A protein surface made largely of β-strands poses a double problem of recognition: a partner has to cover exposed nonpolar side chains while also satisfying the polar and charged groups scattered among them and in the adjoining loops. The surface here belonged to a DUF1934 domain-containing protein from Bhargavaea, and the partner was a nanobody of 125 residues. Every structure and every effect on binding came from a computational model's assessment of the interface, and none was measured.

Target sequence: MNGGIQMNIPEEGRAVSIRLVTTVRQPGEKPFRNFIRAEGLLIEKAGRTYLSFEENGDGQEIRTMVRMGHEEGLIMRNGTVSMRLPLVPGEQREGRYGNGGVDLPLTVKTDSVRYEPGSAGRFSAAYDLLSGSETVGTYDVEFTYSEGKA

Starting nanobody: QVQLVESGGGSVQAGGSLRLSCAASGNILSLLYVGWFRQGPGKEREGVASIFNFNGIRYYTDSVKGRFTISQDNAKNTIYLQMNSLKPEDTAMYFCAGRKSPGGGRLKPEKYDYWGRGTQVTVSS

Co-folded model of the target and the binder:
Amino acid sequence: MNGGIQMNIPEEGRAVSIRLVTTVRQPGEKPFRNFIRAEGLLIEKAGRTYLSFEENGDGQEIRTMVRMGHEEGLIMRNGTVSMRLPLVPGEQREGRYGNGGVDLPLTVKTDSVRYEPGSAGRFSAAYDLLSGSETVGTYDVEFTYSEGKA
Amino acid sequence: QVQLVESGGGSVQAGGSLRLSCAASGNILSLLYVGWFRQGPGKEREGVASIFNFNGIRYYTDSVKGRFTISQDNAKNTIYLQMNSLKPEDTAMYFCAGRKSPGGGRLKPEKYDYWGRGTQVTVSS
Repeated sequence: MNGGIQMNIPEEGRAVSIRLVTTVRQPGEKPFRNFIRAEGLLIEKAGRTYLSFEENGDGQEIRTMVRMGHEEGLIMRNGTVSMRLPLVPGEQREGRYGNGGVDLPLTVKTDSVRYEPGSAGRFSAAYDLLSGSETVGTYDVEFTYSEGKA
Repeated sequence: QVQLVESGGGSVQAGGSLRLSCAASGNILSLLYVGWFRQGPGKEREGVASIFNFNGIRYYTDSVKGRFTISQDNAKNTIYLQMNSLKPEDTAMYFCAGRKSPGGGRLKPEKYDYWGRGTQVTVSS
């Protein structure tokens, strides 16, 4: 009789400091780099690992959730902007953008994802976004997180 | 159909500040880019600043970086341009503009579809 059953209970979330660097490239434009620092949560649920934080800038409230994986990822943003970007290297996946005035179906062409897990970790992705035949942009994103404050 | 009406122009001495407003009829969020453009005497219209509502990123032409700030108040359906440390070369008719296309050309006038009639800014030395 046993017993000693290991039950894996998903963790609710651990506080992390987050840095996001986004590089946006559009044809005929200089690359643009954007930096965000946030406090958020590292969440493990149903065998998957998520980063969750708020982007409270410029009077906008947006919660960003990133599912971080070694073979794929997912970026979701909800609030005054709604966005879903499946990140699957070598594939074109359907994504979505909305802001209450525009709904834009997206094609997400992912070149790469890389996930370095841990109590301090990193998730990065490189992908193109299109709407129909029109290029929205080419993106490089890097999320860096560490447990605890500072 | 989005209509745009600028206000807040005027005369100011060099080093001064002005704040331009652009009231939109219709939903400003239906525009993926909103921006400010200007046309000086005998010059071509040029981009000053824009917001890409897709990601919230703000773009500025080099000559205004650090002096001008574009912002948007969605509740008031209004776009602003705060202009500080004004120089005589900032003298121009200023236009509010918008577009629904998501591509590049962040500050290229030919990419914008909706235009206001302009408000004059004059900066004396």

Residues are numbered sequentially along each chain, without an antibody numbering scheme. At the outset, the nanobody's CDR1 lay against target Y97, N99 and L104, its CDR2 spanned the strands from target F32 to M83 and V136, and its CDR3 met the loop from target Q26 to K30. Each mutant was made from, and compared with, the best design so far, called the reference.

The first mutant, N53Y in CDR2, was less likely to bind, by the model. The asparagine had taken part in a backbone hydrogen bond with target Y97, whereas the tyrosine only grazed target V81 and Y97. Binder L29 also stopped packing on target N99, which suggested that the larger ring unsettled the local fit.

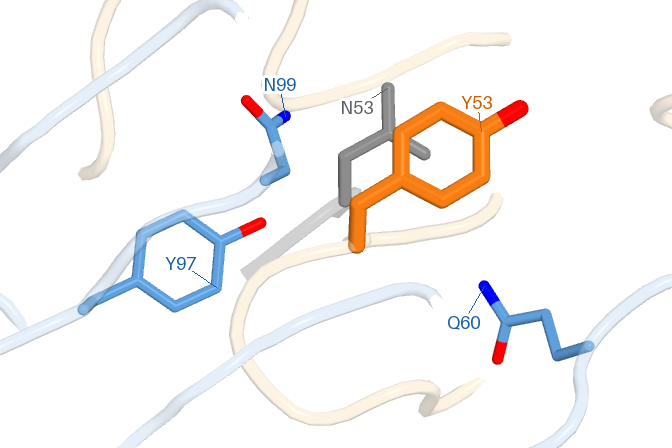
N53Y with target Q60, Y97 and N99; in all close-ups the old side chain is gray, the new one orange and the target's residues blue. Only one of the repeated predictions is pictured each time, with dashes for its possible hydrogen bonds; only those that persist from model to model count as bonds in the text.

I57F, also in CDR2, raised the predicted likelihood of binding. Isoleucine had rested on target F32 and N34; phenylalanine kept both and extended to T22 and V24. A flat ring probably covered this stretch of sheet better, outweighing the loss of packing between binder R58 and target D58. The mutant became the reference.

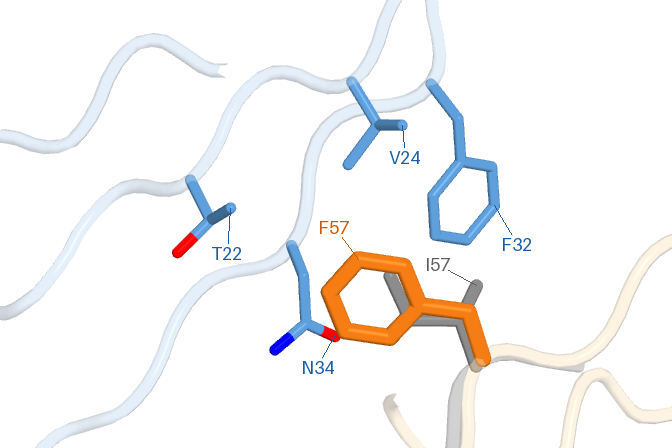
I57F with target T22, V24, F32 and N34.

With G103Q/R106Y in CDR3, the model judged binding less likely. The glycine's backbone hydrogen bond to target Q26 gave way to glutamine packing on target E134. The arginine had hydrogen-bonded to target Q26, E29 and K30, but tyrosine merely lay against E29. Nonpolar contact seemed a poor exchange for this polar network, although the cost could not be divided between the edits.

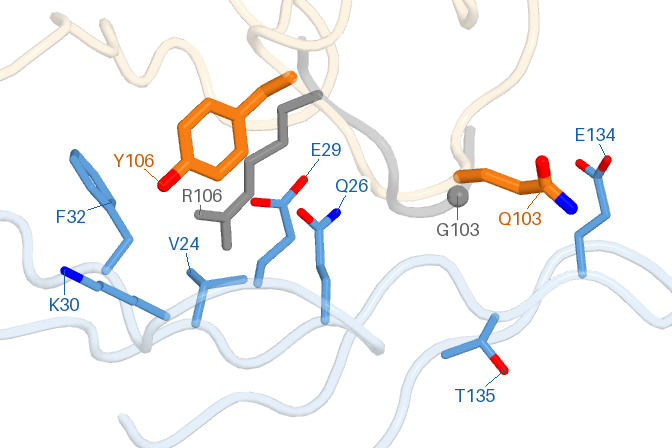
G103Q/R106Y with target V24, Q26, E29, K30, F32, E134 and T135.

R58K left the predicted chance of binding about the same. Lysine preserved the positive charge and formed the same salt bridge with target D58 that arginine had. The edit was not kept at this point.

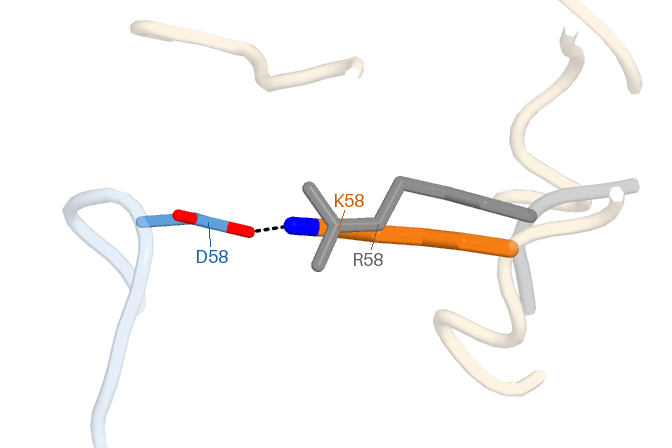
Binder R58K with target D58.

R58W/S101G was likewise about as likely to bind as the reference, by the model. Tryptophan gave up the salt bridge and only brushed target F32, while binder position 101 remained in marginal contact with target E134. The ion pair thus appeared dispensable, perhaps because water competes well for such charges. Neither edit was retained.

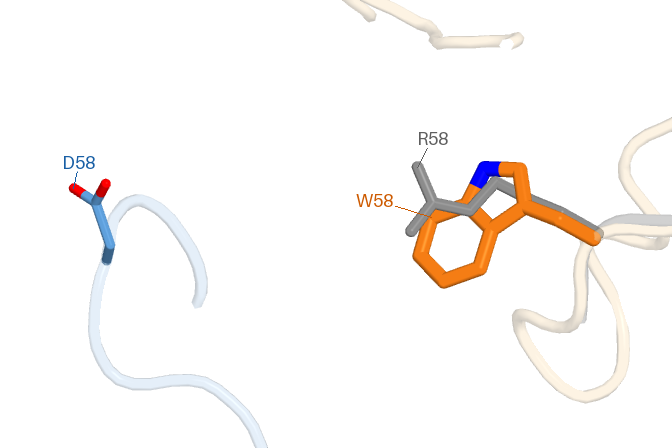
Binder R58W with target D58.

F57T made binding less likely in the model. The threonine still touched target F32 but no longer packed on T22, V24 or N34. A short, partly polar side chain apparently left too much of the patch uncovered.

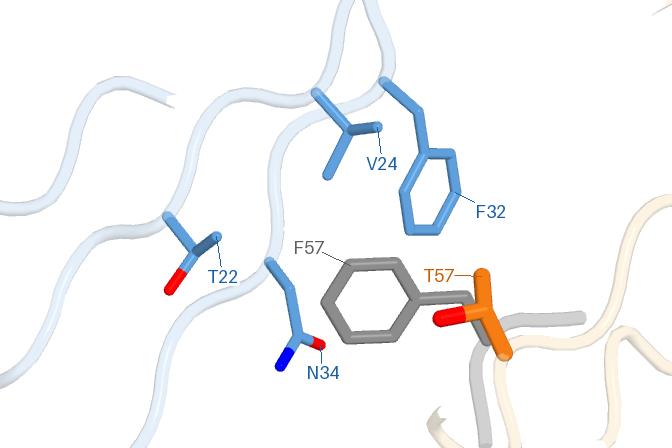
F57T with target T22, V24, F32 and N34.

For G105V in CDR3, the predicted likelihood of binding hardly changed. Backbone hydrogen bonds from binder residues 105 and 106 to target E29 disappeared, as did that from binder G103 to target Q26. In exchange, binder R99 and K108 formed salt bridges with target E134 and E29, respectively, and binder P102 packed on target L104. Gains and losses seemed to cancel, and the glycine stayed.

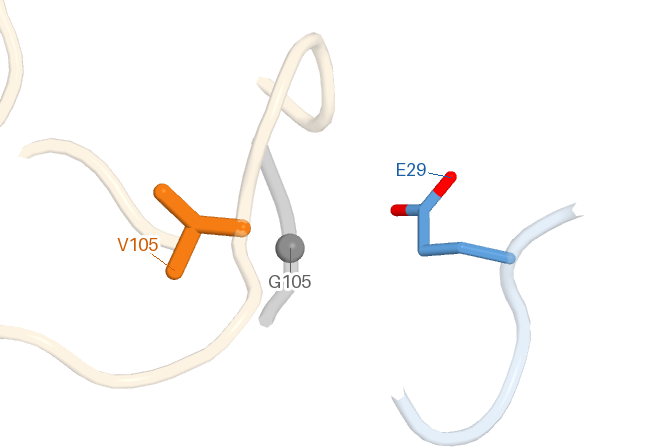
G105V with target E29.

The mutant L31Q/F52M was more likely to bind, by the model, and became the reference. Binder position 31 had no steady contact with the target before or after, and methionine barely reached target V136, on which the phenylalanine had packed. The contacts did not explain the gain, and neither edit was tested alone.

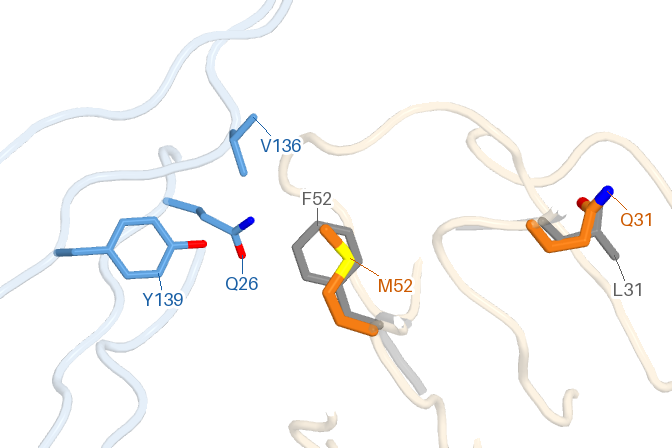
L31Q/F52M with target Q26, V136 and Y139.

G104F in CDR3 left the nanobody far less likely to bind, according to the model. The glycine had only skimmed target Q26 and E29, whereas the phenylalanine packed on target P27. Despite the added contact, this turn may have needed glycine's small size or its freedom to adopt unusual backbone angles.

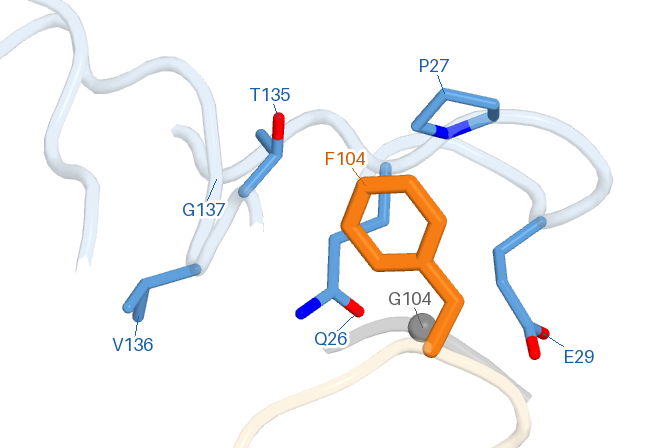
Binder G104F with target Q26, P27, E29, T135, V136 and G137.

P102N lowered the modelled chance of binding. Asparagine kept the proline's packing on target E134 and V136 and even added a backbone hydrogen bond to E134, so the contacts alone did not account for the result. Proline's ring may have helped by holding CDR3 in shape.

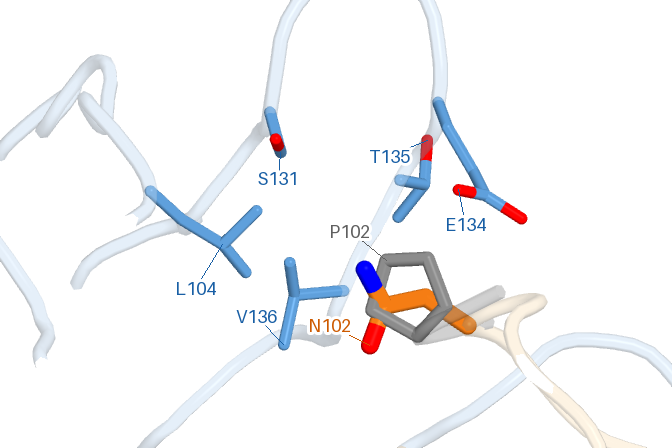
Binder P102N with target L104, S131, E134, T135 and V136.

The model found F54L/R58K more likely to bind, and both edits entered the reference. Phenylalanine had packed on target M83, Y97, L106, L129 and V136. Leucine relinquished L129 and V136 but gained a backbone hydrogen bond with target R77, while lysine maintained the salt bridge to target D58. Because R58K alone had been neutral in an earlier reference, the leucine was the likelier cause, perhaps by letting the backbone settle closer.

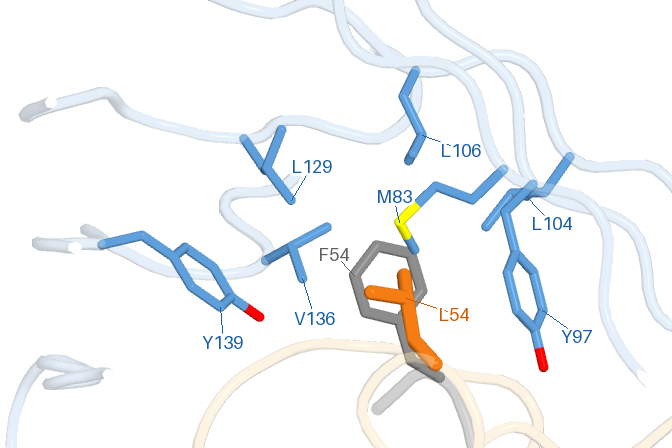
F54L with target M83, Y97, L104, L106, L129, V136 and Y139.

Y33L in CDR1 was less likely to bind, by the model. The tyrosine had hydrogen-bonded to target Q26; leucine, which has no polar group in its side chain, made no steady contact. Binder L54 also slipped off target L106. A new salt bridge between binder R106 and target E29 apparently did not compensate.

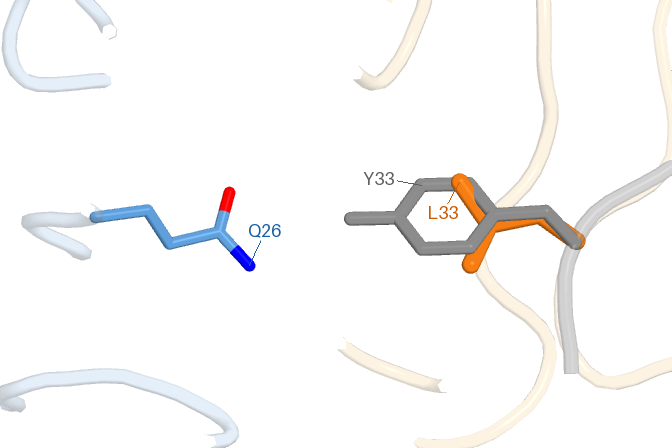
Y33L with target Q26.

After N55I/F57Y, predicted binding was far less likely. Isoleucine replaced the asparagine's hydrogen bond to target Y139 with simple packing. Tyrosine kept the phenylalanine's contacts and added a hydrogen bond to target T22. The lost bond, the cost of accommodating a hydroxyl, or both could have been responsible.

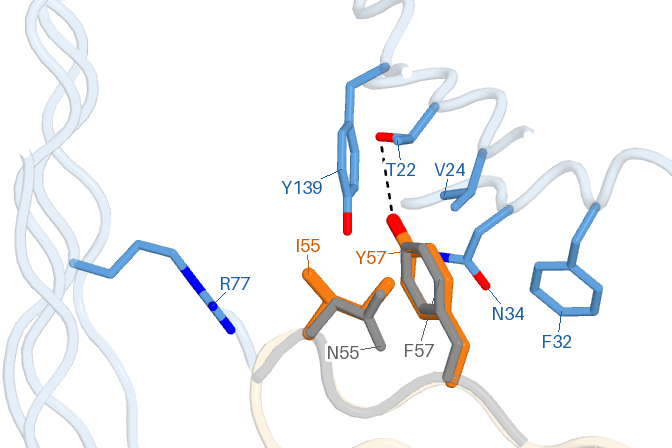
N55I/F57Y with target T22, V24, F32, N34, R77 and Y139.

F57W/S101G sharply reduced the likelihood of binding in the model. Tryptophan covered the same target residues as phenylalanine, but binder L54 lost its packing on target L106, and the glycine lost serine's faint contact with target E134. As S101G had been tolerated in an earlier pair, suspicion fell on the bulkier ring displacing CDR2, though neither edit was isolated.

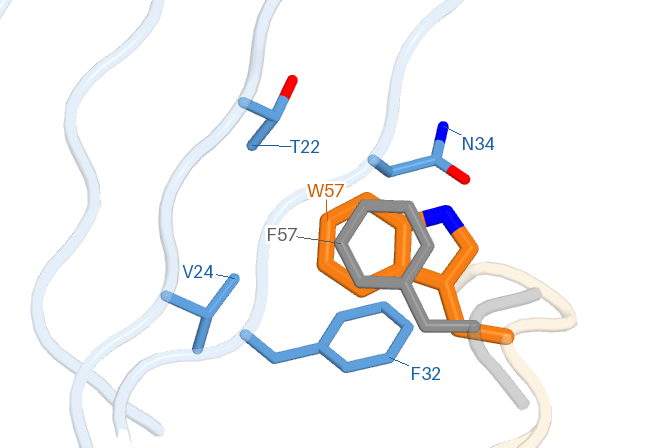
F57W with target T22, V24, F32 and N34.

By the model, G104R was less likely to bind. The arginine packed on target Q26 and P27 and binder L32 gained packing on target Y97, but binder L54 lost target L106. Both an aromatic and a flexible, charged replacement had now fallen short of glycine, consistent with a turn that accommodates large side chains poorly.

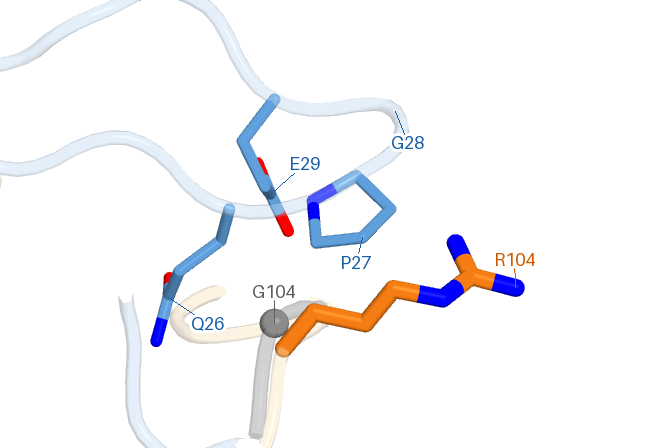
Binder G104R with target Q26, P27, G28 and E29.

F57S/G105Q was far less likely to bind, by the model, which could not place it on the target with confidence. The edits removed the ring that had covered target T22, V24, F32 and N34 and the glycine whose backbone had bonded to target E29. No new contacts could be read, but the earlier results with F57T and G105V made the missing ring the more plausible cause.

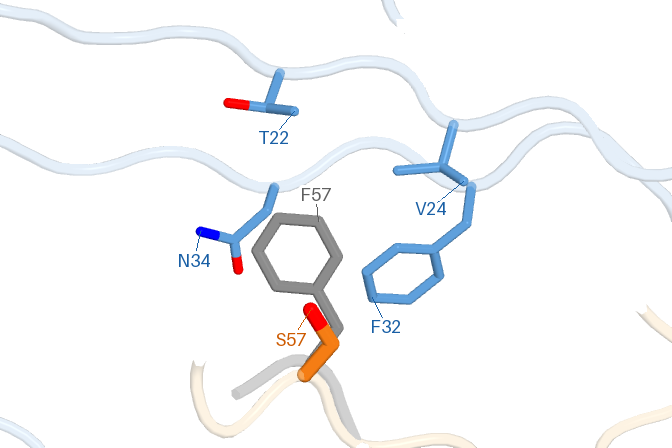
F57S, laid onto the reference's pose, with target T22, V24, F32 and N34.

The best design overall was the one reached with F54L/R58K, which carried L31Q/F52M/F54L/I57F/R58K relative to the start. Its interface was modelled with confidence, and it was predicted to be far more likely to bind than the starting nanobody.

Final nanobody: QVQLVESGGGSVQAGGSLRLSCAASGNILSQLYVGWFRQGPGKEREGVASIMNLNGFKYYTDSVKGRFTISQDNAKNTIYLQMNSLKPEDTAMYFCAGRKSPGGGRLKPEKYDYWGRGTQVTVSS

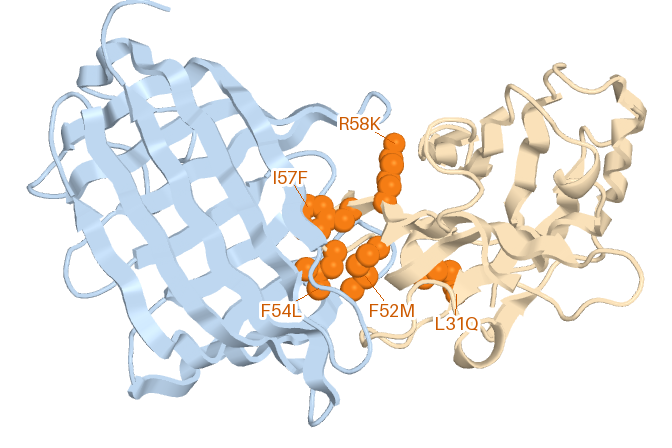
The whole final complex, with the target pale blue, the binder pale orange and the side chains that differ from the start as orange spheres.

For this target, the predictions favored nonpolar side chains of well-matched size in CDR2: phenylalanine at binder position 57 over target T22, V24, F32 and N34, and probably leucine at 54 against target M83, Y97 and L106. Around these they favored keeping the polar contacts of binder Y33 with target Q26 and binder N53 with target Y97 and, on evidence from paired edits only, those of binder N55 with target Y139 and binder G103 and R106 with the target's Q26 to K30 loop. CDR3 fared best with proline at 102 and glycine at 104, whereas binder positions 58 and 105 were more permissive, and the Q31/M52 pair helped for reasons that remained unclear. The predictions argued against small polar residues at binder position 57, less certainly against larger rings there, and against bulk at 53 or 104. An extra contact or hydrogen bond was not in itself a sign of better predicted binding.